Nanobody design against a DUF961 domain protein

The target is a DUF961 domain-containing protein, possibly a single domain of it. Its site combines hydrophobic strand residues with a short helix and polar, charged loops. All structures and outcomes here are computed, and none has been measured.

Target: MANRIQEIALTEKNLGSKIKAIYKTERDIYVNGAPVRGRVFTASSEKQRDFEIFVPHLRNSQMLNGREEVKLIDPVARINVKRNNIGNSRSIDMVVYAKRLEVVGGNK

Starting nanobody: QVQLVETGGGLVQPGGSLRLSCTASGFEFKYYFMTWYRQAPGKQRELVAVINSDGTGTNYTDSVRGRFTISRDNTKNMVYLQMNSLKPEDTAVYYCNVADSSSWGQGTQVTVSS

The two are predicted to dock like this:
Amino acid sequence: MANRIQEIALTEKNLGSKIKAIYKTERDIYVNGAPVRGRVFTASSEKQRDFEIFVPHLRNSQMLNGREEVKLIDPVARINVKRNNIGNSRSIDMVVYAKRLEVVGGNK
Amino acid sequence: QVQLVETGGGLVQPGGSLRLSCTASGFEFKYYFMTWYRQAPGKQRELVAVINSDGTGTNYTDSVRGRFTISRDNTKNMVYLQMNSLKPEDTAVYYCNVADSSSWGQGTQVTVSS
Repeated sequence: MANRIQEIALTEKNLGSKIKAIYKTERDIYVNGAPVRGRVFTASSEKQRDFEIFVPHLRNSQMLNGREEVKLIDPVARINVKRNNIGNSRSIDMVVYAKRLEVVGGNK
Repeated sequence: QVQLVETGGGLVQPGGSLRLSCTASGFEFKYYFMTWYRQAPGKQRELVAVINSDGTGTNYTDSVRGRFTISRDNTKNMVYLQMNSLKPEDTAVYYCNVADSSSWGQGTQVTVSS
């Protein structure tokens, strides 16, 4: 059993400095053979149209008020294995995974 | 539909170089991250490098940092992997892809013989 998930740390240069996100859904990912329930957000930035951000463990994610500018804490790229309706085919996807989101602009 | 074609693999001695190419179609290439992966025999597929939509942001897994360079040409819908200072542990089939794609190319074999 592997102790680590393979990942690539991501930076502001990778993802952009102005990230807008909106809540999409809850989703499972598999970690060491067990699912982790988290929240998925659809996001865009000046450097990347339409990407998904997975924030694991429901306690670490906040609901957004519509589409908000956010900062990602400890973002990484990970491989996510998705199954379609019945598991006949598998897709492997790169997912942006953040420890949490923080809303930008609280003092304006 | 998404289609990805990887080329440029081959047999090379340790310390050598190869340049891999990936041609992408079926989506609006210039707006999306592209990623190189690799898979050695009997091992799980792993991330190698990522590049953002305009090519200004790149990152790498630690084992290839400083040796591999990812780049892209959005006018040709191509992504590249320049591999220098190759080692036997870089032996694998290399694949490119875009997020949310269930389509994979055949990959391109890189063999570094010691």

Numbering is sequential along each chain, with no antibody scheme. Residues belong to the nanobody unless marked as the target's. Each variant is built on and compared with the incumbent, the best design so far.

The first variant is N52->V + G57->P + S101->W. In CDR2, N52 hydrogen-bonds to the target K13 backbone and G57 grazes target K13 and N14; S101 in CDR3 brushes target S91 and I92. It is predicted to bind more weakly, with no reliable pose. Valine's inability to make asparagine's side-chain bond may contribute.

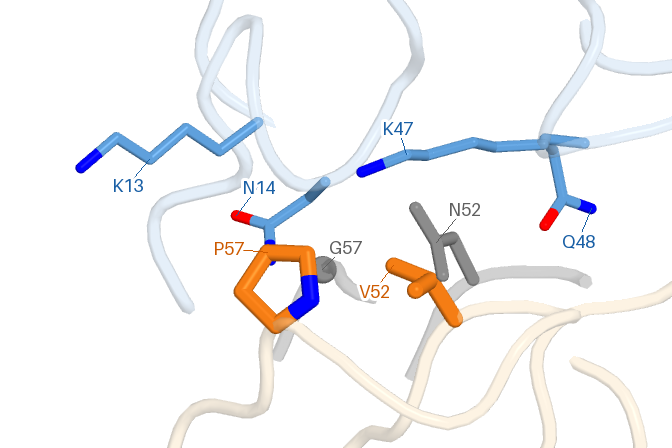
N52->V and G57->P near target K13, N14 and K47, with old side chains gray, new ones orange and target residues blue. Throughout, dashed lines are the polar contacts of just the one model drawn; only those that persist from model to model count as bonds in the text.

In T58->D + N59->V + S102->G, the T58 backbone bonds to target N14, N59 packs on target I8 and bonds to target A9 and N14, and S102 skims target S91. This variant is predicted to bind more tightly and becomes the incumbent. V59 keeps only the I8 contact, while D58 and G102 touch little. Valine may suit that hydrophobic neighbor, though no change is tested alone.

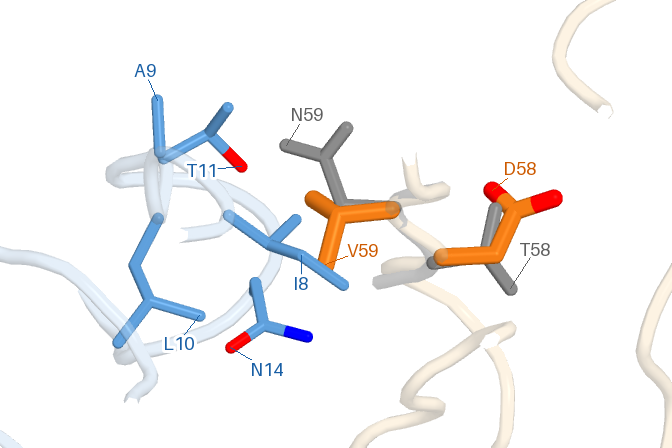
N59->V and T58->D beside target I8, A9 and N14.

Next is E28->Q + I51->Q + D100->S. E28 in CDR1 forms a salt bridge with target R49, I51 grazes target N14, and D100 bonds through its backbone to target D93, close to the like charges of D93 and target E52. The set is predicted to be severely damaging. No dependable pose emerges; losing the salt bridge or disturbing CDR2 could be responsible.

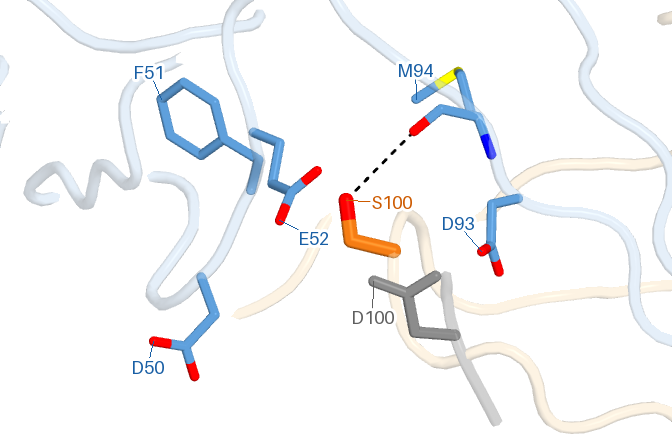
D100->S near target E52, D93 and M94.

F33->Y + D100->Y + G102->E alters the same aspartate, a glycine without steady contacts, and the CDR1 ring lying against target L15, Q48 and M94. Binding is predicted to be much weaker. Y33 loses target L15, Y100 rests on target E52 without the backbone bond, and E102 hardly reaches target R90. A hydroxyl may fit poorly in the partly hydrophobic surroundings of position 33.

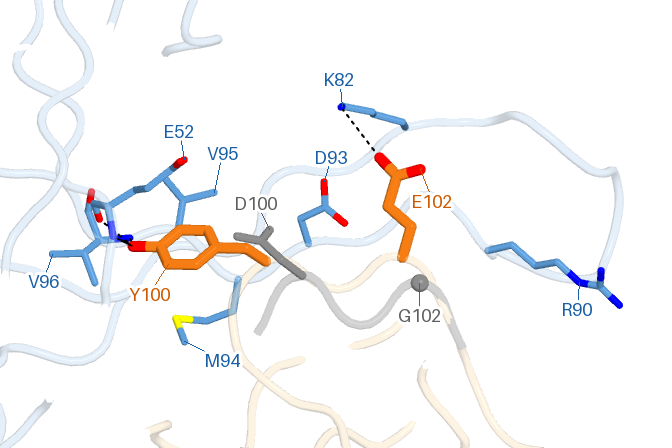
D100->Y and G102->E with target E52, R90 and D93.

V50->L + G57->D + D100->E again changes D100, along with V50, lightly touching target I8, N14, A77 and M94, and G57, whose backbone now bonds to target N14. The variant is predicted to bind far more weakly and has no trustworthy pose. All three residues grow, so crowding is plausible.

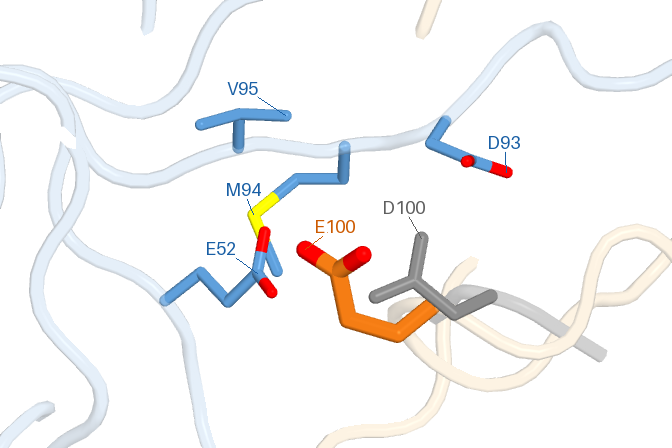
D100->E beside target E52 and D93.

In Y31->F + T56->V + G102->A, Y31 packs and backbone-bonds with target R49, T56 bonds to target K47, and G102 is free. The changes are predicted to be damaging. F31 retains the R49 contacts and A102 stays free, while V56 trades the bond for packing on target K13. Removing two hydroxyls near basic residues may be the cost.

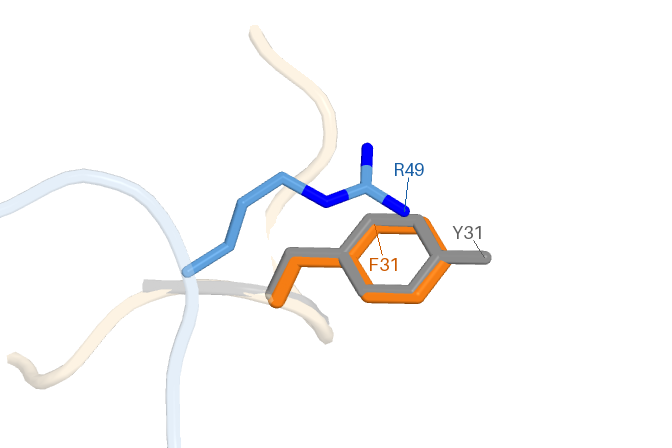
Y31->F against target R49.

V59->F + A99->H + G102->K replaces the valine on target I8, an alanine skirting target D93 and M94, and the free glycine. Much weaker binding is predicted, without a settled pose. The new rings may be too bulky.

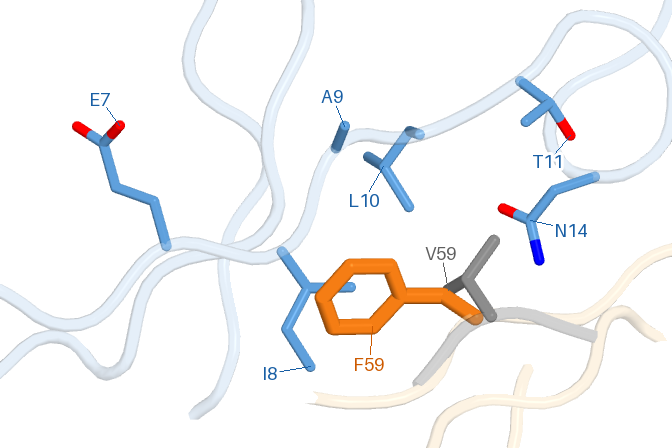
V59->F near target I8 and N14, overlaid on the incumbent's pose.

F33->Q + N52->D + G57->L changes the ring on target M94 and two residues bonded to the target helix, N52 at K13 and N14, and G57 at N14. This is predicted to be highly damaging. The nanobody docks differently, with Q33 bonding to target N80, D52 near the like-charged target D93, and L57 on target Q48 and M94. The original pose probably relies on some of the lost contacts.

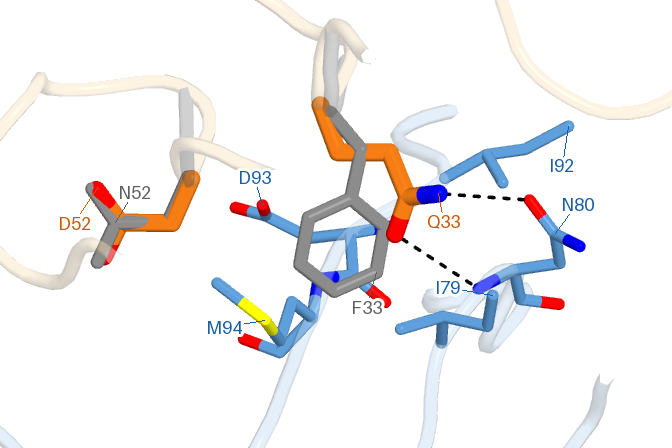
F33->Q and N52->D near target N80, D93 and M94, with the old binder overlaid on the new pose.

N52->S + T56->S + G57->P revisits those helix bonds and the T56 bond to target K47. The variant is predicted to bind much more weakly, and its placement is uncertain. Serine has less reach than asparagine, and proline may distort the turn.

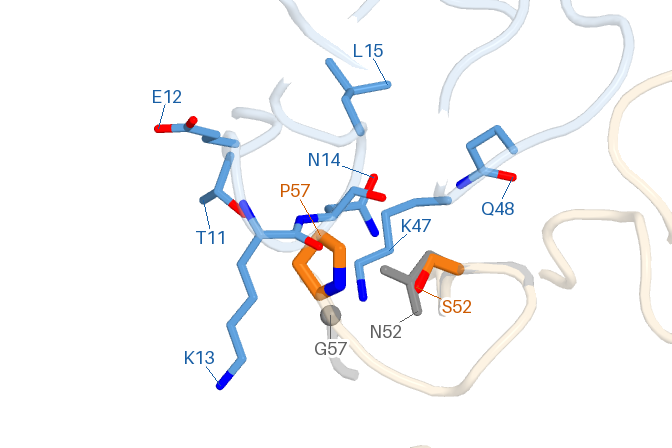
N52->S and G57->P near target K13, N14 and K47, overlaid on the incumbent's pose.

V50->G + T56->V + G57->R affects the light contact with target I8 and the bonds to target K47 and N14. It is predicted to be very damaging, leaving no credible pose. Glycine could leave a cavity at 50, and arginine could strain the turn at 57.

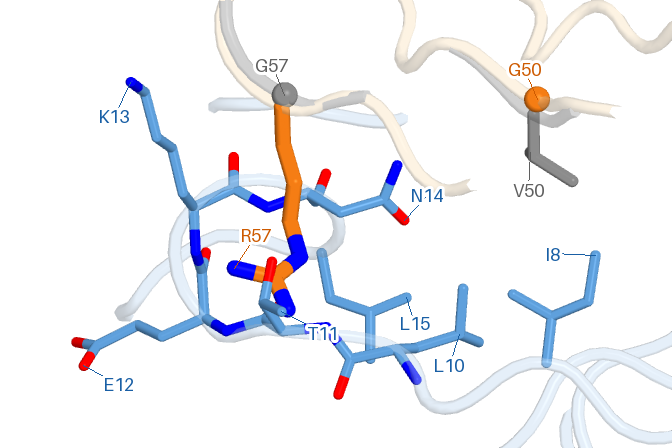
G57->R and V50->G near target I8, K13 and N14, overlaid on the incumbent's pose.

In Y32->K + T56->S + N97->V, Y32 lies on target R49, T56 bonds to target K47, and N97 in CDR3 has no lasting contact. Tighter binding is predicted, and this becomes the incumbent. K32 and S56 touch little, but V97 packs on target I92 and D93. F33, T35 and Y37 gain packing on target V96, M94 and I92 respectively, although L47 and S53 lose some contacts. Closer hydrophobic packing on the target strand is a likely explanation.

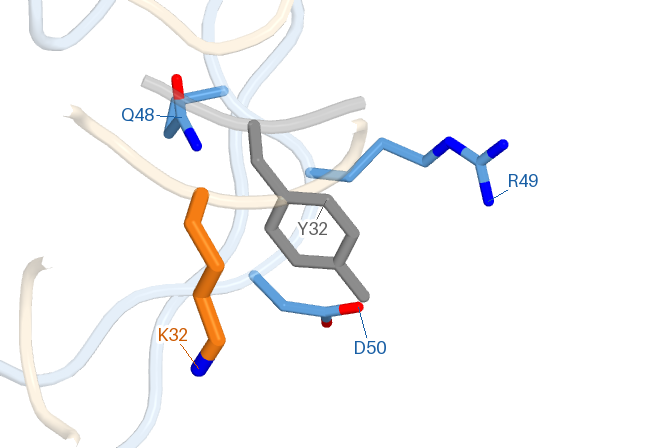
Y32->K beside target Q48 and R49.

Y31->H + F33->W + V50->I follows. Y31 now bonds to target Q48 and R49, F33 packs among target N14, Q48, F51, M94 and V96, and V50 grazes target I8 and M94. The variant is predicted to bind far more weakly. H31 loses its bonds, W33 shifts toward target L10 and L15, and I50 packs on target I8 and M94. N52 also loses bonds, suggesting that added bulk displaces CDR2.

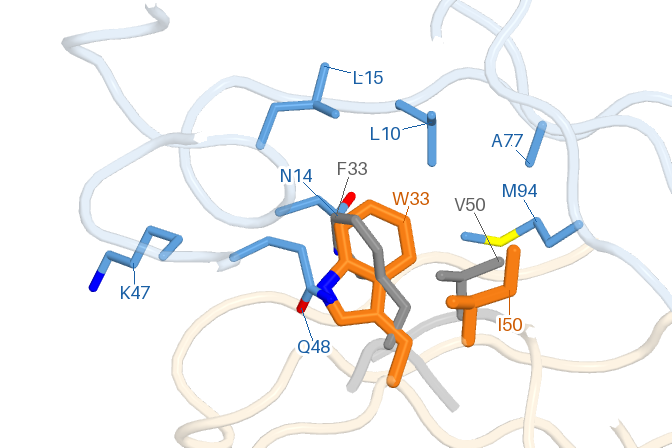
F33->W and V50->I among target L10, L15, Q48 and M94.

N52->S + D58->T + V59->N restores two starting residues. N52 bonds to target K13, N14 and K47, the D58 backbone bonds to target K13, and V59 packs on target I8 and N14. The combination is predicted to be strongly damaging. N59 regains its target A9 bond, but S52 and T58 merely touch target N14. The lost N52 network probably matters.

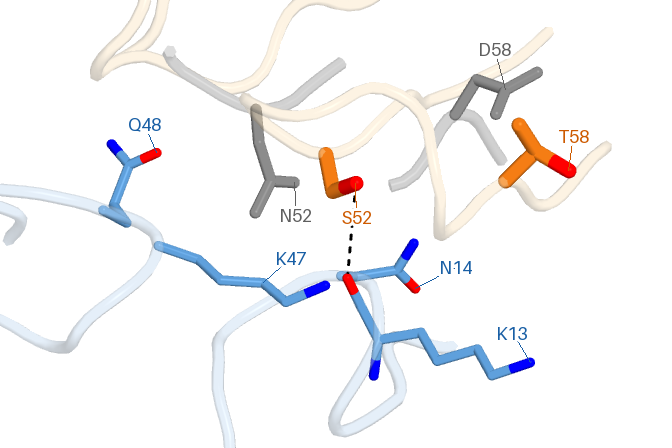
N52->S and D58->T near target K13, N14 and K47.

With Y31->Q + V59->L + A99->Y, the old residues contact target Q48 and R49, I8 and N14, and M94, respectively. Predicted binding is much weaker, and no convincing pose appears. Positions 59 and 99 may lack room for larger side chains.

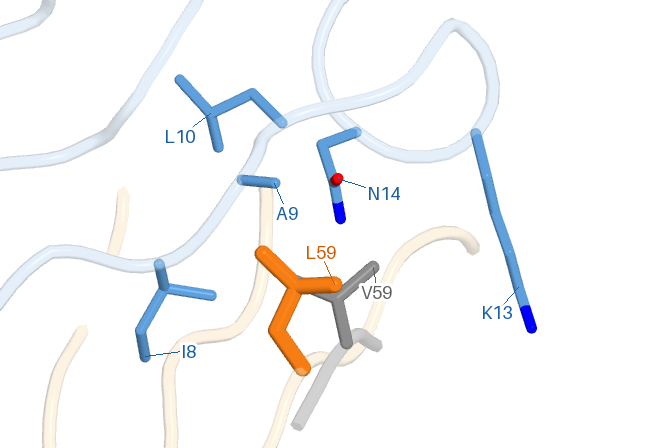
V59->L beside target I8 and N14.

K32->Y + N52->S + G57->A changes a lysine brushing target Q48, the N52 network and the G57 bond to target N14. The variant is predicted to bind far more weakly, with its pose unresolved. Even these modest CDR2 changes may loosen the hold on the helix.

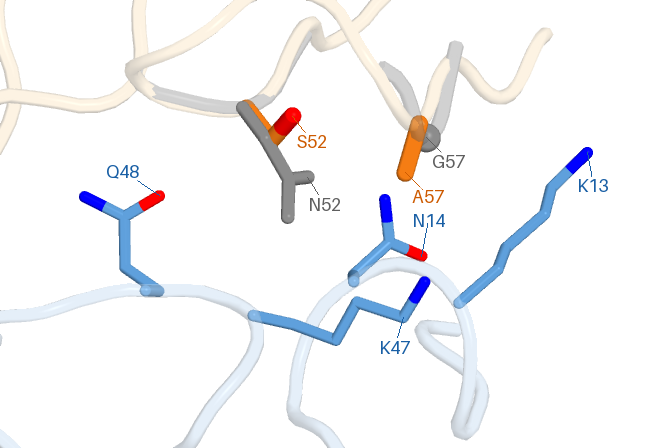
N52->S and G57->A near target K13, N14 and K47, overlaid on the incumbent's pose.

In S53->E + V98->F + D100->R, S53 bonds to target Q48, while the V98 and D100 backbones pair with target M94 and D100 sits against target E52. The set is predicted to be tolerated, about level with the incumbent, which stays. E53 forms a salt bridge with target R49, as R100 does with target D50 and E52. The M94 pairing and the N52 bonds to target N14 disappear, perhaps offsetting the better charge match.

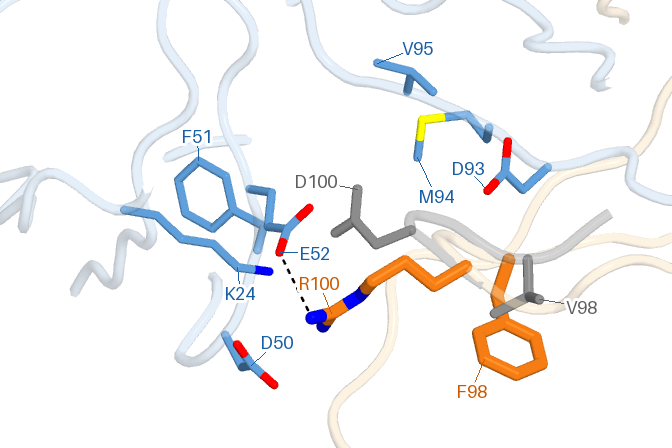
D100->R and V98->F with target D50, E52 and M94.

Y31->F + S53->N + V59->L alters two residues bonded to target Q48 and the valine on target I8. It is predicted to be severely damaging and yields no reliable pose. The missing hydroxyls or the larger leucine could be responsible.

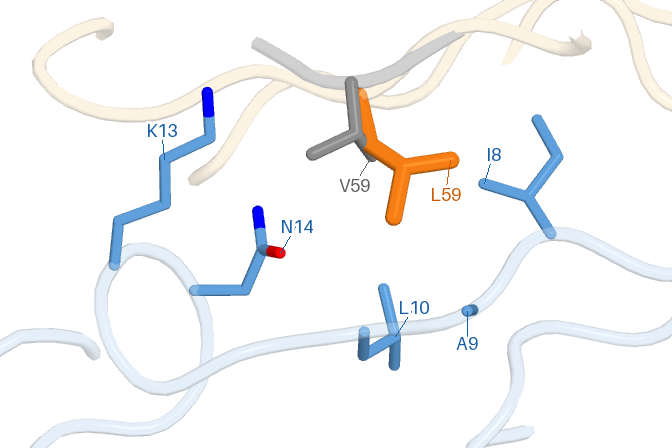
V59->L near target I8 and N14, overlaid on the incumbent's pose.

The best design carries T58->D + N59->V + S102->G and Y32->K + T56->S + N97->V. It has a confidently modelled interface and is predicted to bind much more tightly than the starting nanobody.

Final nanobody: QVQLVETGGGLVQPGGSLRLSCTASGFEFKYKFMTWYRQAPGKQRELVAVINSDGSGDVYTDSVRGRFTISRDNTKNMVYLQMNSLKPEDTAVYYCVVADSGSWGQGTQVTVSS

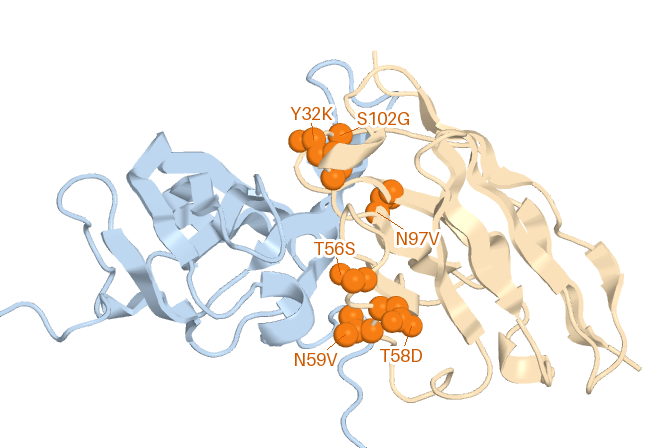
The final complex, with the target pale blue, the nanobody pale orange and changed side chains as orange spheres.

The predictions favor hydrophobic cover for the target's strands: F33 on target M94 and V96, V97 on target I92, and framework Y37 and L47 around target I79. They also favor a compact V59 on target I8 and CDR3 backbone pairing along target I92 to M94. At the polar edge, they favor N52 and G57 against the target helix, with Y31 and S53 bonding to the target loop around Q48 and R49. Opposite charges at 53 and 100 are accommodated, with no net gain in the variant tried.

The predictions argue against replacing Y31, F33, N52 or G57, and against enlarging V50, V59 or A99. Because changes always come in groups, the case for any single position remains an inference.